The target is a LysR-family regulatory helix-turn-helix protein from Alphaproteobacteria.

Target sequence: MLVRHLSYFVALAREQHFARAANACAISQPTLSAAIARLESDLSTPLVRRGRRFEGLTPEGERLLEWARGVVADYERLCGDLQGMRGRV

Starting minibinder: SISEEDRDELLDGLYHLFMMQLAGNLTKDEFAKEFKEDLAEVFGGDEEKAKEFVQEQVERAKKHGNWEEIKEVLEKILQ

Predicted complex (target, then binder):
């Protein structure tokens, strides 16, 4: 499970459309779909509701979303901190 | 002659079903069946226009070689 896949999941939940989420992440829709499928496989649970289009998250998906937002935010803060350290020669 | 909004919703459904198939929540046959129902709903049973749309997506999938599984499902829908 990769932080990148969690960020794609967060984007899908925010945009509520595969196309808009993929655009927001600067990736293709098949790449986004594969990342979400990988998360569901890794966790052995559906995260996105079954339907003919994006219809929201499962209860498990809602729980993951709350955690995933924190993980992505912490990761981004760490990356910024490390780059700031490089700029302090 | 479908609206851009209908086209976008149909494509969103395609990639949702593709995600579900990749996750093991659908078989390829179930994917094809579900998407065929979406096509019928959007095109109002106009099979020629639905087939034209599907052929368009097959050509797009051929350009992106990493879409092999979605190509196979789309080709099932055509015949």
């Amino acid at each position: 499970m990769l932080v990148r896949h969690l960020s794609y999941f967060v984007a899908l939940a925010r945009e509520q459309h595969f196309a808009r989420a993929a655009n927001a992440c600067a990736i293709s829709q098949p790449t986004l779909s594969a990342a979400i499928a990988r998360l569901e496989s890794d966790l052995s649970t559906p995260l996105v509701r079954r339907g003919r289009r994006f219809e929201g998250l499962t209860p498990e998906g809602e729980r993951l979303l709350e955690w995933a937002r924190g993980v992505v935010a912490d990761y981004e803060r760490l990356c910024g901190d490390l780059q700031g350290m490089r700029g302090r020669v | 002659s479908i609206s851009e909004e209908d086209r976008d919703e149909l494509l969103d459904g395609l990639y949702h079903l593709f995600m579900m198939q990749l996750a093991g929540n659908l078989t390829k046959d179930e994917f094809a069946k579900e998407f065929k129902e979406d096509l019928a709903e959007v095109f109002g049973g106009d099979e020629e226009k639905a087939k034209e749309f599907v052929q368009e997506q097959v050509e797009r999938a051929k350009k992106h070689g990493n879409w092999e599984e979605i190509k196979e499902v789309l080709e099932k829908i055509l015949q």

Nothing here has been measured in a lab: the structures and the effect of each change are all computed predictions.

## Mutant 1: G13W

G13W puts a large aromatic side chain on binder helix 1. The starting design, which serves as the first reference, has no reliable placement on the target, so the contacts of G13 are unknown. Predicted affinity falls. The mutant is not placed reliably either, and the change is dropped.

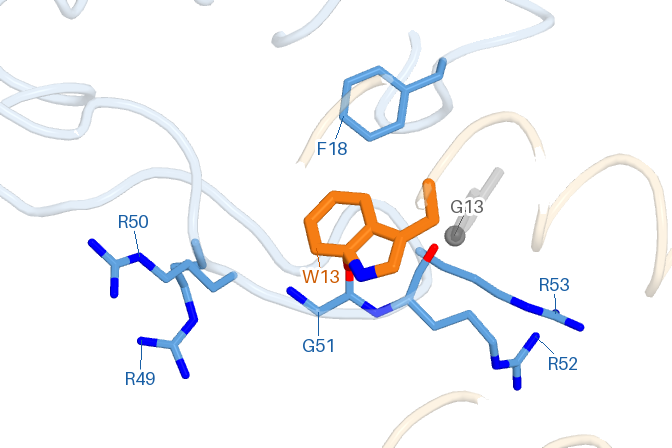
G13W near target F18 and R49 to R53, with the old side chain in gray, the new one in orange and target residues in blue. In every panel, a dashed line is a polar contact in that particular model; the discussion ignores those that don't recur across predictions.

## Mutant 2: M20D

M20D replaces a helix 1 methionine, whose partners are uncertain, with a short acid. The result is a fall in predicted affinity. Aspartate is generally less favorable in a helix, which may contribute, but the pose is too doubtful to support an explanation.

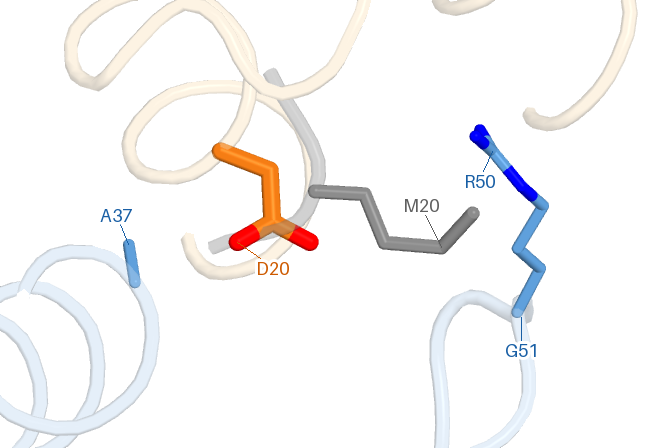
M20D with target A37, R50 and G51.

## Mutant 3: D12T

D12T exchanges a helix 1 acid for a neutral, branched side chain. No contacts can be assigned to D12 in the reference. Predicted affinity falls, and where T12 sits on the target is just as unclear.

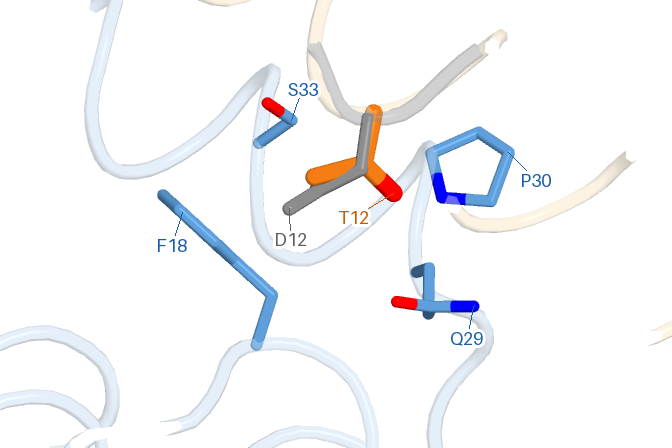
D12T near target F18, Q29, P30 and S33, with the old binder laid onto the new pose.

## Mutant 4: D12A

D12A trims the same aspartate to a methyl group. This mutant has lower predicted affinity than the reference. Although alanine favors helices, it does not give the binder a definite position on the target.

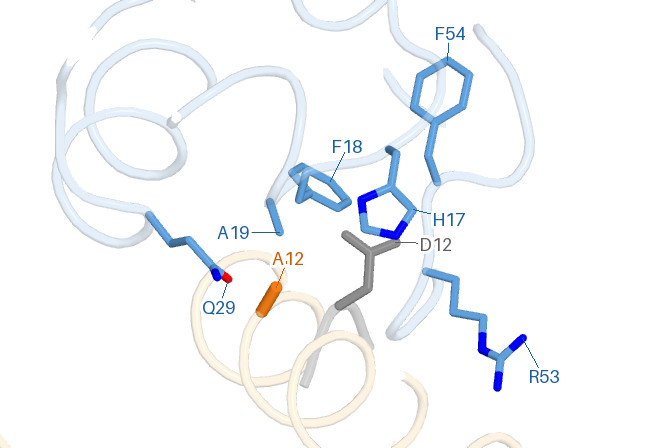
D12A among target H17, F18, R53 and F54.

## Mutant 5: L22K

L22K places a positive charge late in helix 1, where the leucine has no dependable contacts. Predicted affinity drops. Losing a hydrophobic side chain could matter, though the uncertain docking leaves that a guess.

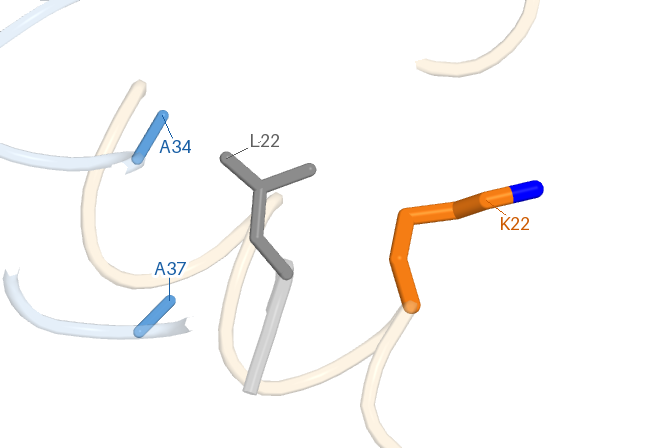
L22K beside target A34 and A37.

## Mutant 6: Y15A/H16N

Y15A/H16N removes two neighboring rings from helix 1, neither with known target partners. Together the changes lower predicted affinity. The complex stays poorly defined, and their separate effects cannot be told apart.

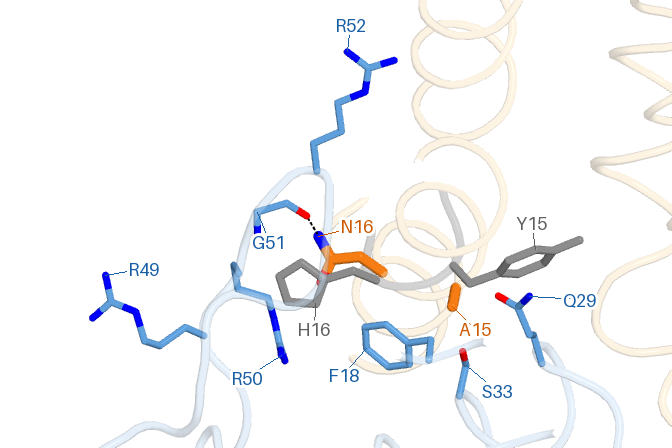
Y15A/H16N with target F18, Q29, S33 and R49 to R52.

## Mutant 7: Y15A/A23K

Y15A/A23K shrinks the tyrosine and adds a lysine two turns along helix 1. What either old residue touches is unresolved. Predicted affinity falls, with no trustworthy contacts to show why.

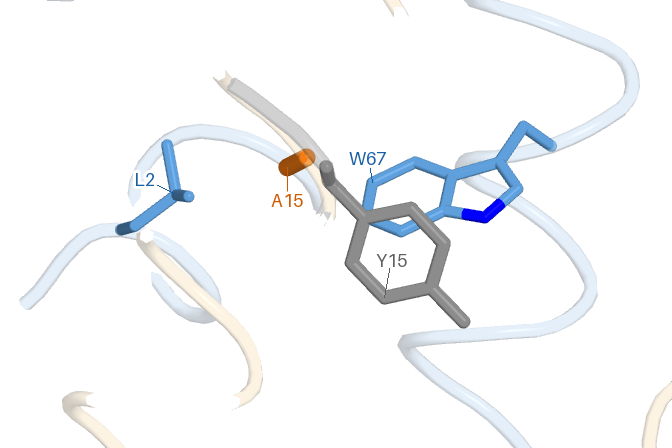
Y15A near target L2 and W67, with the old binder superposed on the new pose.

## Mutant 8: Y15F/A23K

Y15F/A23K alters the same two positions, this time keeping the ring at 15 and removing only its hydroxyl. Predicted affinity falls relative to the reference, and the placement remains doubtful. Mutants 7 and 8 share A23K, but neither tests it alone.

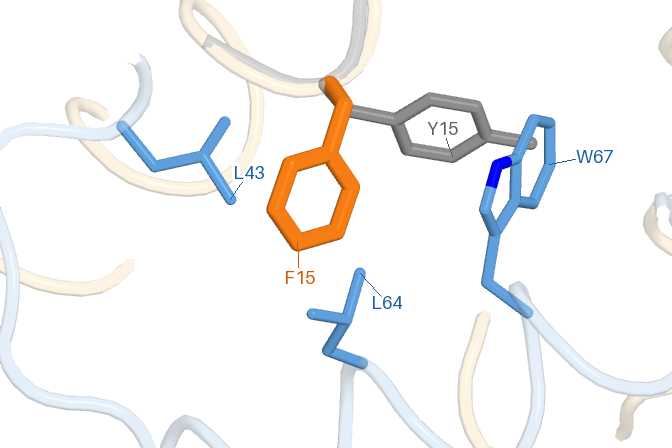
Y15F near target L43, L64 and W67, with the old binder overlaid on the new pose.

## Mutant 9: D12N/H16R

D12N/H16R makes helix 1 more positive at two sites whose contacts are undetermined. The pair brings predicted affinity down. No convincing interface emerges to explain the loss.

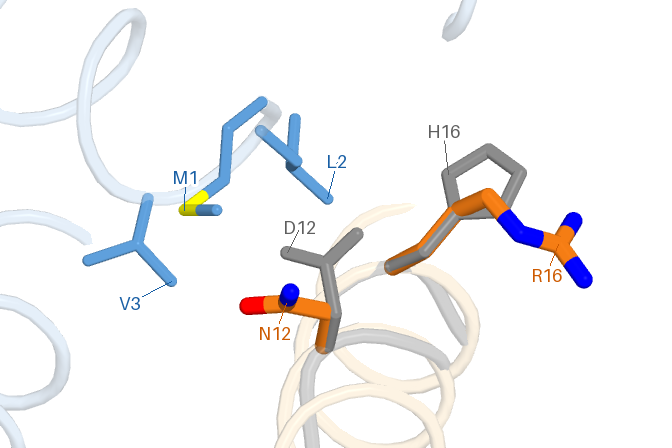
D12N/H16R by target M1, L2 and V3, with the old binder aligned to the new pose.

## Mutant 10: E37R/E41L

E37R/E41L reverses one charge on binder helix 2 and replaces another with a hydrophobic group. Neither glutamate has an identifiable partner in the reference. Predicted affinity declines, and the binder's orientation is still unsettled.

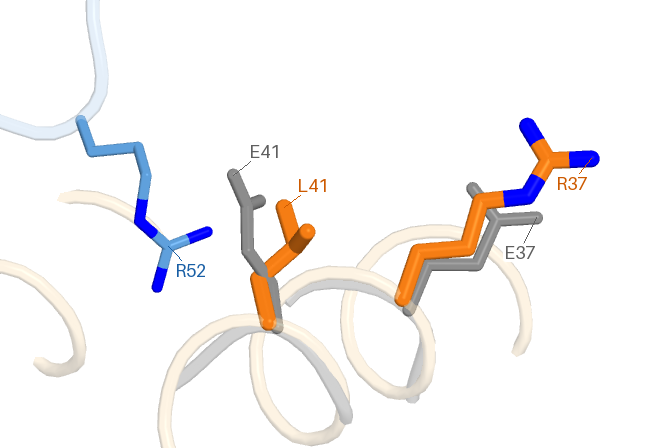
E37R/E41L and target R52, with the old binder laid onto the new pose.

## Mutant 11: D12Y

D12Y swaps the helix 1 aspartate, its contacts still unknown, for a bulky aromatic residue. Predicted affinity falls and the pose stays ambiguous. Threonine, alanine and tyrosine all do worse here, which suggests that the acid itself is useful.

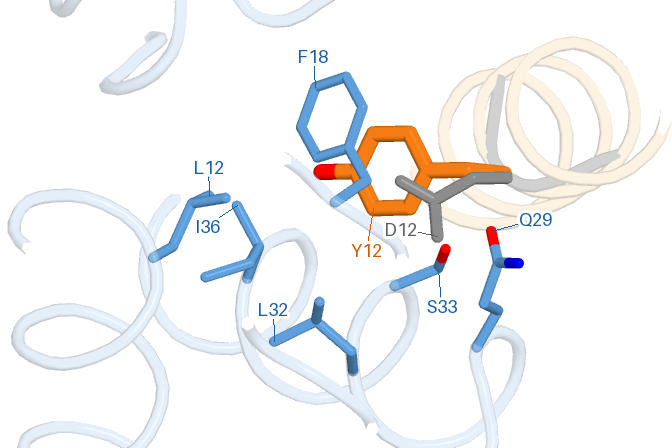
D12Y near target F18, Q29, L32, S33 and I36, with the old binder superposed on the new pose.

## Mutant 12: G13Q

G13Q adds a long polar side chain to helix 1, at a glycine with no established neighbors on the target. Predicted affinity goes down, for reasons the unreliable structure cannot reveal. The starting design remains the reference.

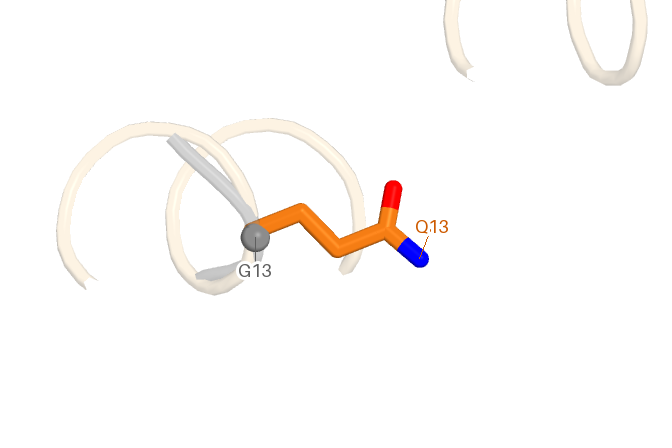
G13Q with the old binder overlaid on the new pose and no target residue near enough to draw.

## Mutant 13: Y15G

Y15G removes the whole side chain of a helix 1 tyrosine whose contacts are unresolved. Predicted affinity rises sharply. The binder now has a defined pose, in which the G15 backbone hydrogen-bonds to target S33.

A likely reason is that helix 1 must approach the target helix very closely here, leaving no room for a ring. The losses in mutants 6 and 7 could mean that even alanine is too large, but their accompanying changes could also be responsible. Y15G becomes the reference.

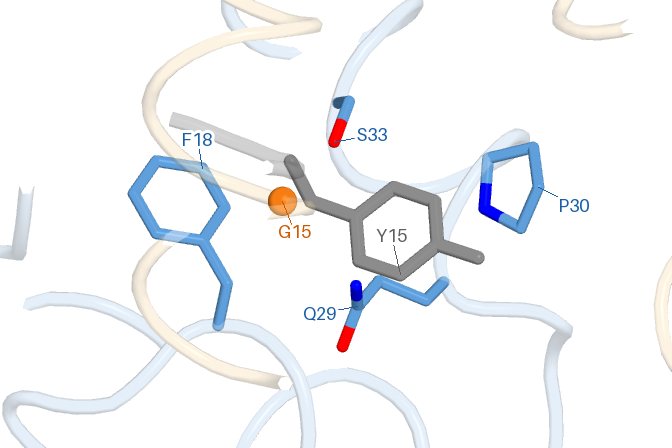
Y15G with target F18, Q29, P30 and S33.

## Mutant 14: D38Y

D38Y replaces a helix 2 aspartate that forms salt bridges with target R52 and R53. Predicted affinity rises. Y38 lies against R52, while the aspartate's salt bridges disappear, as do backbone hydrogen bonds from binder E9 to target R53 and from binder N25 to target R50.

Arginine offers a flat head and a hydrocarbon stem as well as a charge, so covering it with a ring may be worth more than the polar contacts lost. D38Y is carried forward.

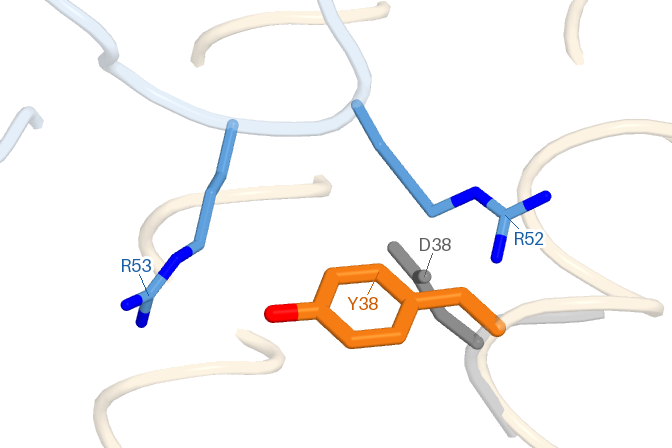
D38Y beside target R52 and R53.

## Mutant 15: E9I/L17W

E9I/L17W changes two helix 1 residues at the edge of contact: E9 grazes target H17 and R53, and L17 only brushes target G51 and R52. With both changes, predicted affinity goes up.

I9 now rests on R53 and W17 on R52. Binder D8 gains packing and a hydrogen bond with target H17, plus a salt bridge to target R20, while binder H16 loses its packing against R52. Better nonpolar coverage of the arginines is a plausible cause, though this mutant does not separate the two changes. Both enter the reference.

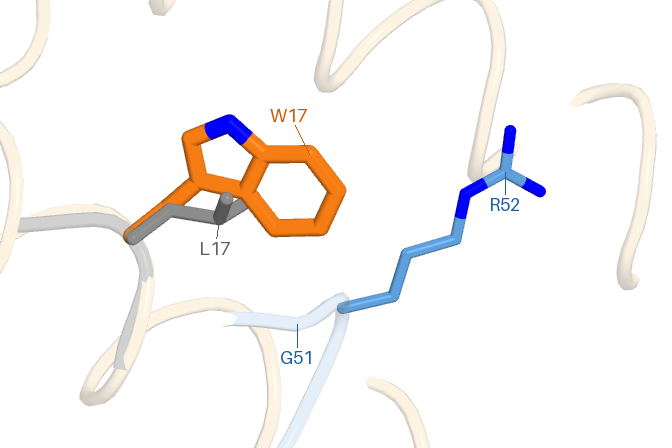
L17W next to target G51 and R52.

## Mutant 16: I9E

I9E restores the original glutamate on helix 1, where isoleucine leans against target R53. Predicted affinity falls. E9 keeps contact with R53 and forms a salt bridge to it, but binder D12 loses its own bridge to that arginine. Elsewhere, binder H64 comes into contact with target S28.

The two acids may compete for R53, so the glutamate would give up hydrophobic surface for little electrostatic return. I9 is favored in this background and stays.

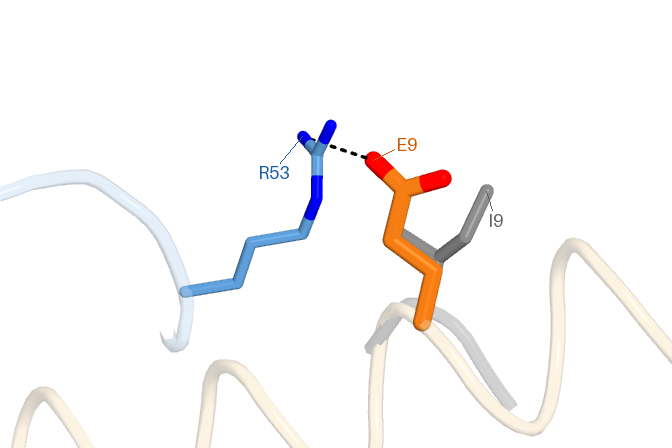
I9E alongside target R53.

## Mutant 17: W17M/N66D

W17M/N66D alters a helix 1 tryptophan lying against target R52 and a helix 4 asparagine hydrogen-bonded to target S28. The outcome is a rise in predicted affinity.

M17 and D66 each keep the old contact. On binder helix 2, E34 and E37 gain salt bridges to R52, and Y38 extends its packing to target R53. The slimmer methionine may let R52 settle among the acids, and aspartate may accept a stronger hydrogen bond from S28. Neither change is tested alone, and both are kept.

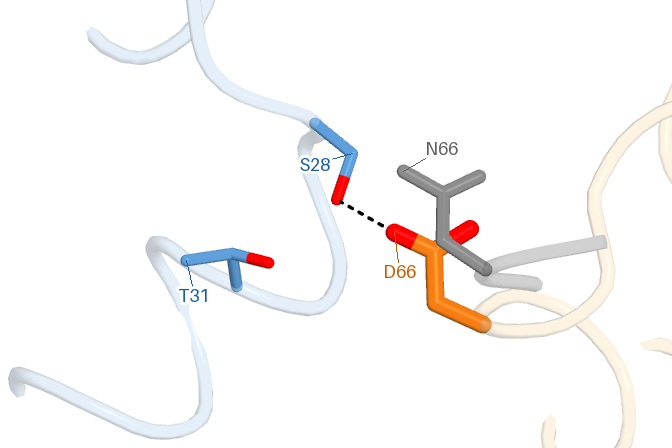
N66D with target S28 and T31.

## Mutant 18: N25E/Y38L

N25E/Y38L changes a binder loop asparagine that hydrogen-bonds to target R50 and the helix 2 tyrosine that covers target R52 and R53. Predicted affinity falls.

E25 lies along R50 and forms a salt bridge with it, whereas L38 hardly reaches R52 and no longer meets R53. The lost aromatic packing probably outweighs the new charge pair, although a cost from N25E cannot be excluded. Neither change is kept.

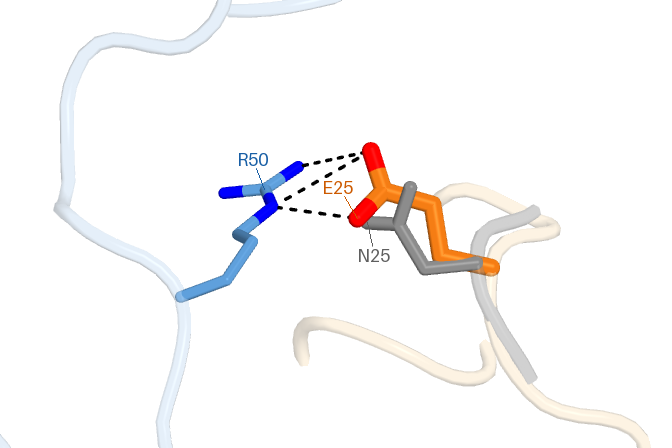
N25E beside target R50.

## The final design

The best design is mutant 17, which differs from the start by E9I/Y15G/L17M/D38Y/N66D. Its predicted affinity is far higher, and its interface is modelled with confidence.

Final sequence: SISEEDRDILLDGLGHMFMMQLAGNLTKDEFAKEFKEYLAEVFGGDEEKAKEFVQEQVERAKKHGDWEEIKEVLEKILQ

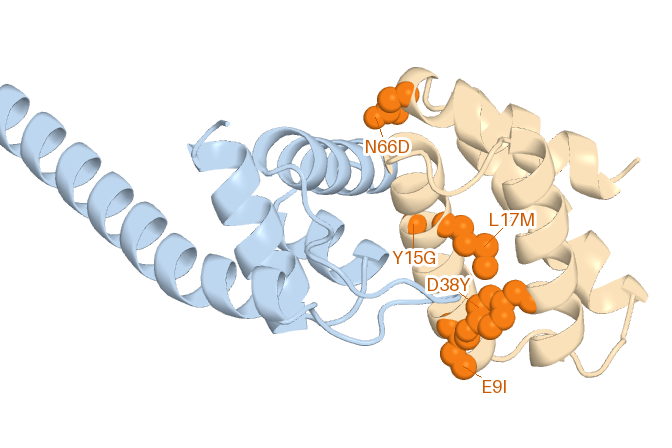
The whole final complex, with the target in pale blue, the binder in pale orange and side chains that differ from the start as orange spheres.

## What this target wants

The predictions favor a binder helix that lies close to target S33, with glycine at binder position 15. Hydrophobic side chains surround that point. Binder F18 meets target P30 and S33, binder L22 meets target A34, and binder M19 reaches across target F18, S33, I36, A37, V48 and R50. From helix 4, W67 and I70 cover target P30, and D66 hydrogen-bonds to target S28. Of these, binder F18, M19, W67 and I70 are never varied, so their roles rest on the modelled structure alone.

Along the target's arginine-rich loop, the predictions favor packing combined with selected acids. Binder I9, M17 and M20 lie against target R53, R52 and R50 respectively, and the aromatic Y38 spans R52 and R53. Binder E34, E37 and E41 pair with R52, while N25 hydrogen-bonds to R50. Polar side chains also engage the target backbone: binder D12 bonds to it at F18 and F54 while pairing with R53, and binder H16 does so at R49 and G51.

The predictions argue against bulk at binder position 15 and, more tentatively because those poses are uncertain, against replacing D12, enlarging G13 or putting a charge at 20 or 22. They also discourage answering every target arginine with an acid: at binder positions 9 and 38, isoleucine and tyrosine give higher predicted affinity than acids that form salt bridges.